# Designing a minibinder against a DUF4279 domain-containing protein

Target, a DUF4279 domain-containing protein: MSTFEPFAVVLRLSGLTIPQNEAETALKQLLVRHEPEDAEGSFYGQIDVPVSNPIRAILDLADRSGPTIEAMLSDRRLGRAVLDIAFDYPEHGESMSARIPAHAAAAIAKHGIDIEFSVYLTDVEDDDDY

Starting binder, 68 residues: MSVKERALEEIRKNDEEKARAQYDALRRHFGAYISEDELLEVLIAMLQGEEEGNEAYRRLRREFKRRQ

Predicted starting complex, target first:
Amino acid sequence: MSTFEPFAVVLRLSGLTIPQNEAETALKQLLVRHEPEDAEGSFYGQIDVPVSNPIRAILDLADRSGPTIEAMLSDRRLGRAVLDIAFDYPEHGESMSARIPAHAAAAIAKHGIDIEFSVYLTDVEDDDDY
Amino acid sequence: MSVKERALEEIRKNDEEKARAQYDALRRHFGAYISEDELLEVLIAMLQGEEEGNEAYRRLRREFKRRQ
């Protein structure tokens, strides 16, 4: 496979030290999760990224929220940001490839955001098998 | 018995750290359209066996697509 077709893309925010409303205002994004972590005063945040046009959505995220994420990492309002890209990998016999364009990878990485792939080992690509 | 109590029992029978990490991944990727109880049922199936887990995951992915 030569296309980039994740089934889910999320931005994980670890070590947030600010309340949900403040984070949403600064990031210009809704957080679908803002939950306590083990460390006192630390929260896990999550932004869901659309998958219908995932490269465009990633670039929009980088433009809208990237500079703020970089600033929050620098002043420790945020501990870590990870763009988590989920897809299924065929369990039996096929190779697959997925390509993130260099300019999209750079747009994310220049703000200190890690890129992570989450791979589910299953054969779900054939809708006719339901 | 609640699905949460059943999941905790299955977690205790397994590598607890790994099982919790698996649930966290499911919640991250599927939580927009799939309830926590439904995800806990998937986790239970995954902890009970490879075949049960694969079948539960296929149903999860089908349902996730349908609710979008």

The site on the target is a set of strands carrying F7, A8, V10, R12, R33, E35, Y44, Q46, D48, D84, A86 and S118, with loops that contribute D88, Y120, T122 and the largely acidic stretch from D123 onward. The starting binder meets it with R27, R28, H29 and F30 on helix 2, and Y57, R61 and R62 on helix 4.

All structures and effects here are computed predictions, and none has been confirmed by experiment. Each design is made from, and compared with, the baseline, meaning the best design so far.

## R28Y/R61H

Upon R28Y/R61H, the complex is predicted to form far less readily. In the baseline, binder R28 makes a salt bridge with target D84 and a backbone hydrogen bond to target Q46, while binder R61 pairs with target D88. Tyrosine and a mostly neutral histidine cannot replace those ion pairs, a plausible cause, although the two mutations cannot be judged separately. The variant has no reliable bound structure.

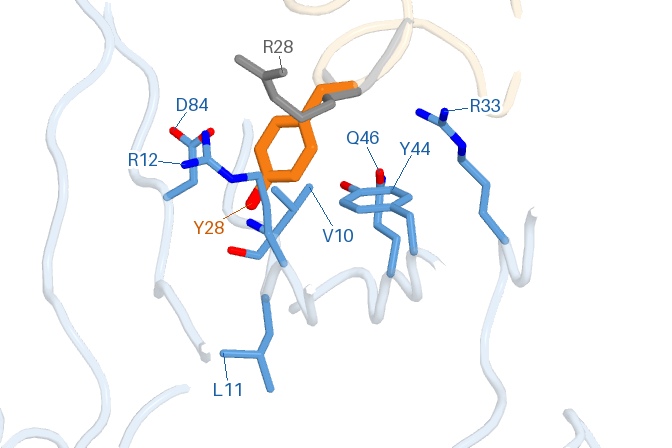
R28Y laid onto the baseline pose near target R12, Q46 and D84, with the old side chain gray, the new one orange and target residues blue. Only one of the repeated predictions is pictured each time, with dashes for its possible hydrogen bonds; a bond that most other predictions lack is treated as absent in the text.

## Y57H/R62T

For Y57H/R62T, the predicted call is far worse. Binder Y57 hydrogen-bonds to target D88 and lies against target Y120, T122 and V124, and binder R62 touches target Y130. Both replacements are shorter and may fall short of these partners, but the placement of the variant is too uncertain to tell.

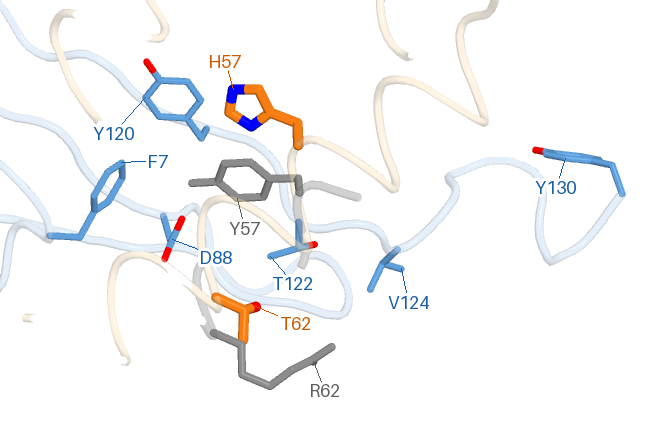
Y57H/R62T with target D88, Y120, T122, V124 and Y130.

## A25Y/H29F

With A25Y/H29F, the predicted hold on the target tightens. Binder A25 only grazes target Y120, whereas Y25 rests against both Y120 and S118. Binder F29 gives up the histidine's hydrogen bonds to target D84 and Y120, keeps its contact with A8, D84 and A86, and adds V10 and S118. A nonpolar ring probably suits this patch of small, largely nonpolar side chains, though either mutation could be responsible.

The surroundings also shift. Binder M46 reaches target Y120, and binder N54 and R58 reach target T122. Binder F30 leaves target Y120, and binder Y57 loses its hydrogen bond to target D88. This design becomes the baseline.

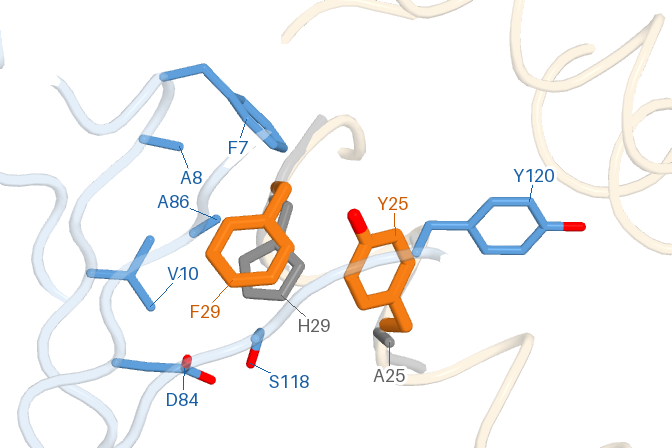
A25Y/H29F with target A8, V10, D84, A86, S118 and Y120.

## N54K/Y57V

Our model suggests that N54K/Y57V greatly hinders recognition of the target, leaving no dependable docked structure. Binder N54 hydrogen-bonds to target Y120 and touches T122, while binder Y57 also leans on target Y120. Lysine changes the reach of the polar group and valine removes the ring, so either could weaken the grip on this loop.

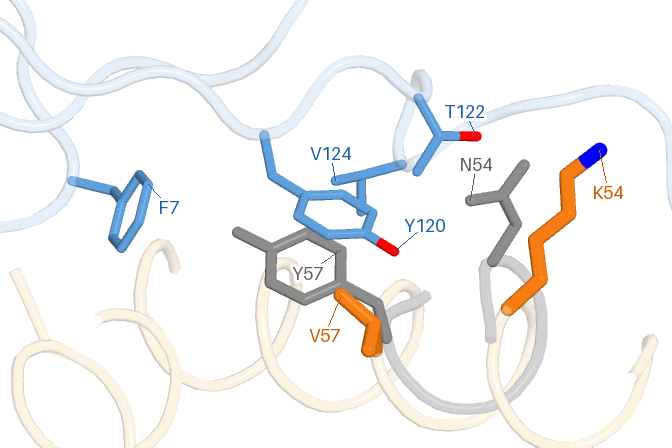
N54K/Y57V laid onto the baseline pose near target Y120 and T122.

## F29D

As a result of F29D, much of the predicted affinity is lost, and the binder finds no clear position. Binder F29 covers target A8, V10 and A86 and adjoins D84. Aspartate removes that nonpolar surface and would put a negative charge beside target D84, so lost packing and repulsion probably both contribute.

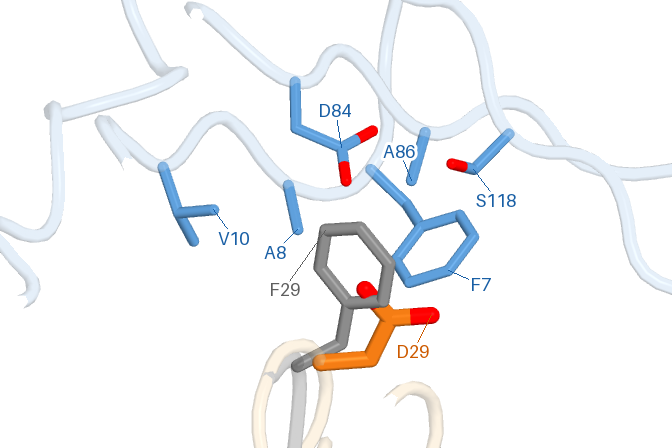
F29D laid onto the baseline pose near target A8, V10, D84 and A86.

## R28H/G53L

Upon R28H/G53L, the complex is expected to form much less readily, and its arrangement is uncertain. Histidine lacks the length and steady charge with which binder R28 reaches target D84. Binder G53 just brushes target Y120, and leucine may not fit there. Either change could account for the result.

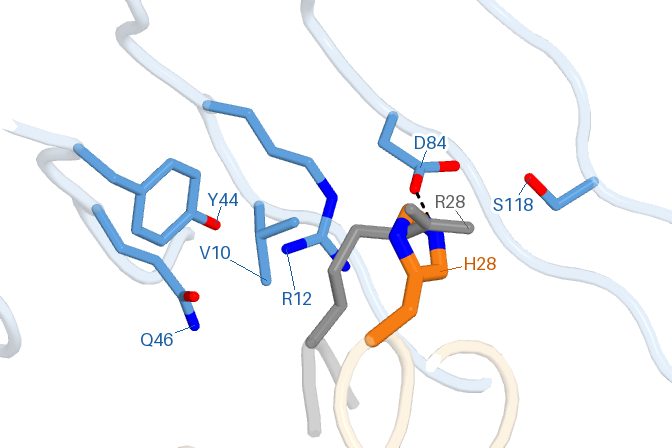
R28H with target R12, Q46 and D84.

## R27Y/N54W

The computed call on R27Y/N54W is much worse, with no trustworthy binding geometry. Binder R27 forms a salt bridge with target E35 while lying against the like-charged target R33. Tyrosine would relieve that repulsion but forfeit the bridge. Tryptophan, meanwhile, puts a large ring where binder N54 fits against target Y120 and T122.

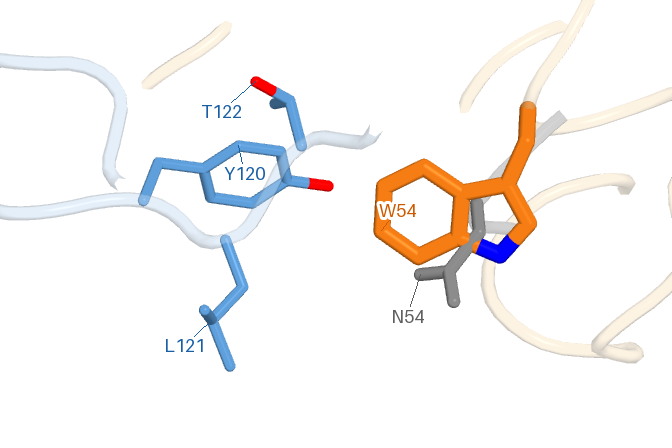
N54W with target Y120, L121 and T122.

## G53N

With G53N, the modelled hold loosens sharply, and the binder no longer settles convincingly on the site. Binder G53 has only marginal contact with target Y120, so the contacts explain little. Glycine may leave room that the binder needs for its own helix packing or for a close approach to the target.

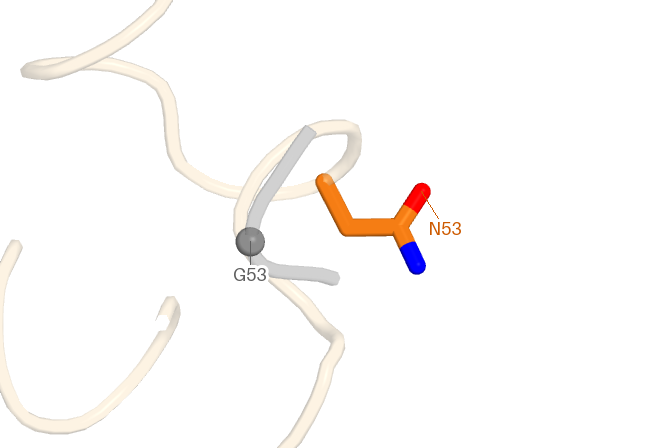
G53N laid onto the baseline pose, with no target residue near enough to be drawn.

## N54T/E55Y

Our model suggests that N54T/E55Y severely hinders recognition, with no reliable complex. Threonine is shorter than binder N54 and may miss the hydrogen bond to target Y120. Its branched side chain is also poorly suited to a helix. Binder E55 has no lasting target contact, but that does not rule out harm from a tyrosine there.

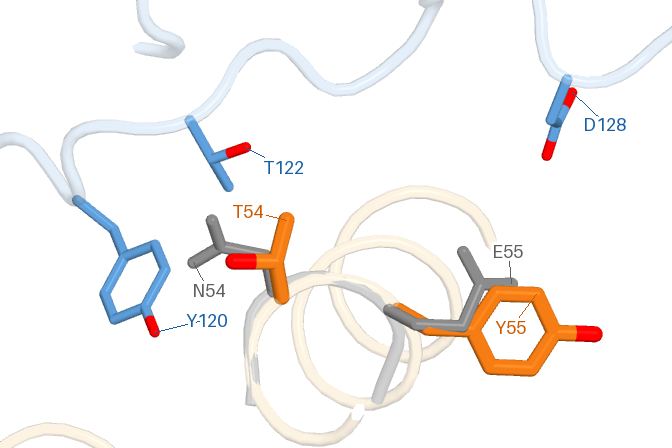
N54T/E55Y laid onto the baseline pose near target Y120, T122 and D128.

## R28L/R62K

As a result of R28L/R62K, predicted affinity falls steeply and the bound position becomes unclear. Lysine keeps the charge that binder R62 uses in this baseline to pair with target D126. Leucine cannot keep the salt bridge from binder R28 to target D84, which makes it the likelier cause, though this design does not isolate it.

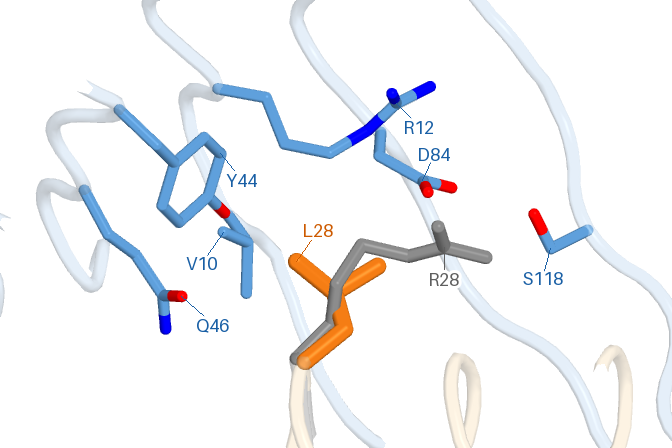
R28L with target V10, R12, Q46 and D84.

## E55Q

Upon E55Q, the complex is predicted to form more readily. Neither E55 nor Q55 of the binder contacts the target consistently, so direct contacts do not explain the gain. Glutamine keeps the size of glutamate and drops its charge, which may ease repulsion from the target's acidic tail. N54T/E55Y also removes that charge, but the bulky ring or the change at binder position 54 could mask any benefit. E55Q joins A25Y/H29F in the baseline.

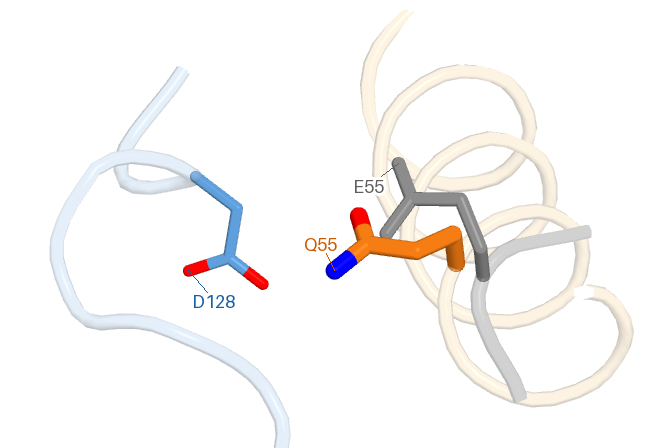
E55Q with target D128.

## M46W/Y57V

For M46W/Y57V, the predicted call is far worse, and no credible docking emerges. Binder M46, on helix 3, and binder Y57 both press against target Y120, with Y57 also touching T122. A rigid tryptophan may crowd the space that flexible methionine fills, while valine probably leaves a gap.

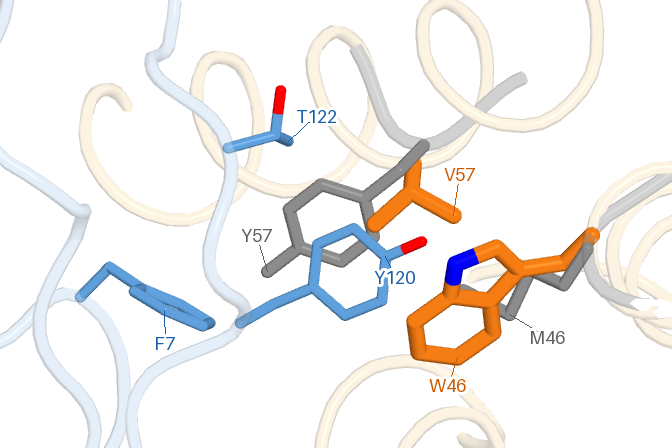
M46W/Y57V laid onto the baseline pose near target F7, Y120 and T122.

## G53W

With G53W, the predicted hold loosens greatly and the binder's placement is in doubt. The faint contact between binder G53 and target Y120 might look like space for an aromatic partner. Yet asparagine and tryptophan each fail here alone, as does leucine alongside R28H. Their chemistries differ widely, which suggests that the problem is added bulk.

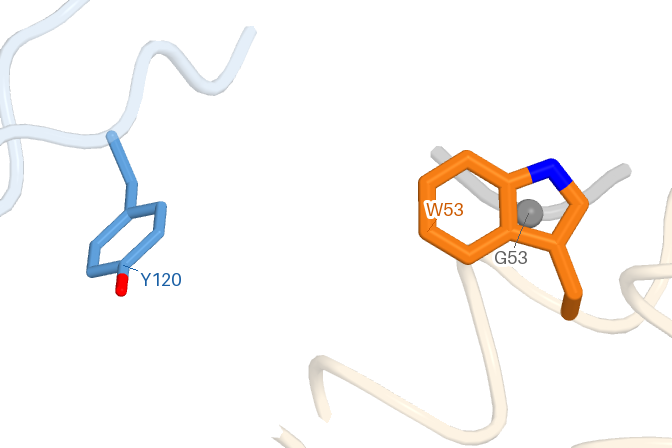
G53W with target Y120.

## R62N

Our model suggests that R62N hinders recognition of the target. Binder R62 now only skims target E125 and D127, and N62 has no persistent contact. Binder R58 also loses its hydrogen bonds to target T122 and the D123 backbone, along with its salt bridge to D123. New contacts from binder Y33, R61 and F64 to target D48, D88 and A8, respectively, do not compensate. A long, positive side chain may help keep the acidic tail against helix 4.

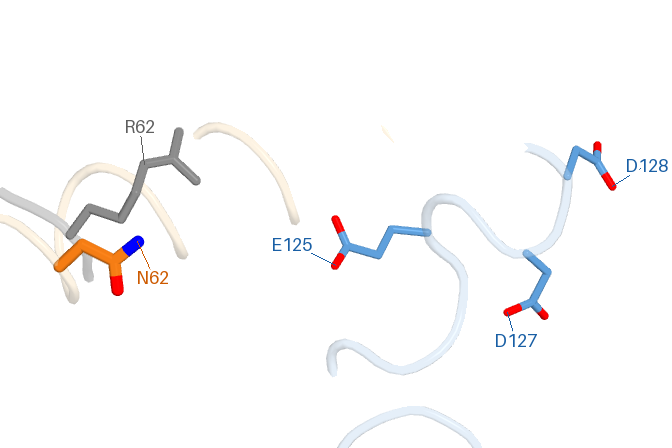
R62N with target E125, D127 and D128.

## F30Y

As a result of F30Y, predicted affinity is lost. Binder Y30 meets target F7 just as F30 does, and binder F29 and Y57 even gain contacts with target F7 and V124, respectively. The contacts therefore do not explain the decline. One possibility is that the added hydroxyl is costly to bury without a hydrogen-bonding partner.

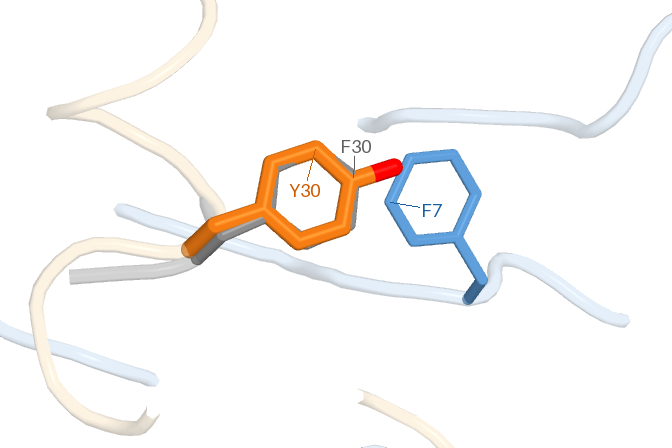
F30Y with target F7.

## F30M

Upon F30M, the complex is predicted to form far less readily, with no well-defined geometry. Methionine is nonpolar but lacks the flat, rigid ring that binder F30 sets against target F7. Taken with the milder loss for tyrosine, this suggests that an aromatic ring matters here and that a plain one fits best.

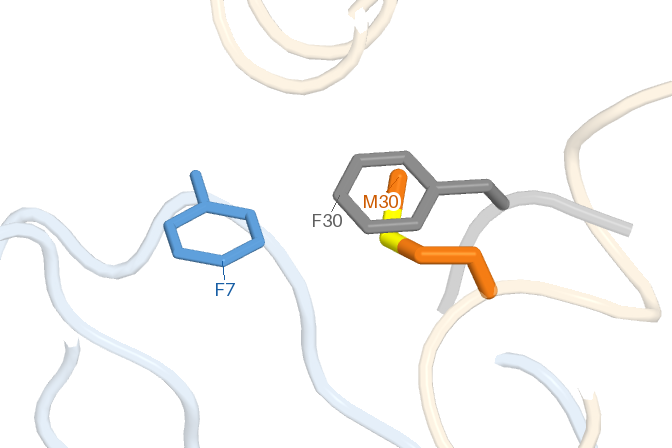
F30M with target F7.

## R28P

The computed call on R28P is much worse, and the binder cannot be placed with confidence. Binder R28 lies along target V10 and R12, despite sharing a charge with R12, and engages target Q46 and D84. Proline loses the salt bridge to D84, like every other replacement tried here. It probably also distorts helix 2, so charge may be only part of the explanation.

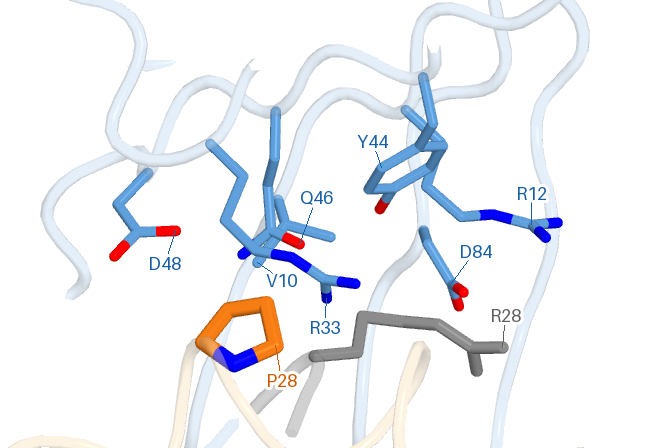
R28P laid onto the baseline pose near target V10, R12, Q46 and D84.

## Y57A

With Y57A, the predicted hold loosens drastically, leaving no dependable bound structure. Alanine suits a helix but removes the ring that binder Y57 lays against target Y120 and T122. Since nothing else changes, this points to a need for the large side chain, consistent with the paired designs carrying histidine or valine here.

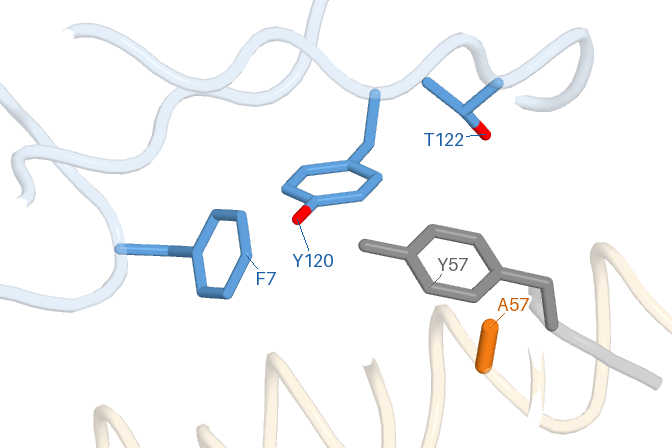
Y57A with target F7, Y120 and T122.

## The resulting design and what the target wants

The best design overall is A25Y/H29F/E55Q. It is predicted to bind better than the starting binder, and its interface is modelled with confidence.

Final binder: MSVKERALEEIRKNDEEKARAQYDYLRRFFGAYISEDELLEVLIAMLQGEEEGNQAYRRLRREFKRRQ

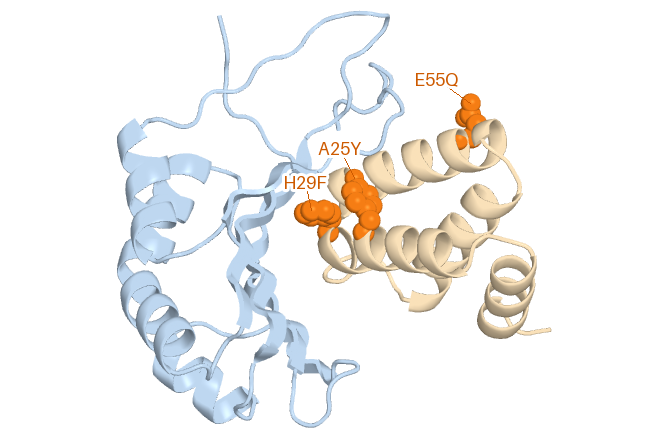
The whole final complex, with the target pale blue, the binder pale orange and the side chains that differ from the start as orange spheres.

The predictions favor an aromatic center on the binder. F29 covers target A8, V10 and A86, F30 and F64 meet target F7, and Y25 and Y57 join M46 around target Y120. Single mutations support phenylalanine at position 30 and tyrosine at 57, whereas the benefit of Y25 and F29 is seen only as a pair.

Around that center, the predictions favor arginines facing the target's acids. Binder R27 pairs with target E35, R28 with D84, R58 with D123 and R61 with D88. Binder R62 is preferred to asparagine near the acidic tail, and neutral Q55 to glutamate. Binder N54, beside target T122, seems worth keeping, although it is only ever changed together with another residue.

The predictions disfavor an acid at binder position 29, tyrosine or methionine at 30, a small side chain at 57, any tested replacement for R28, and added bulk at G53.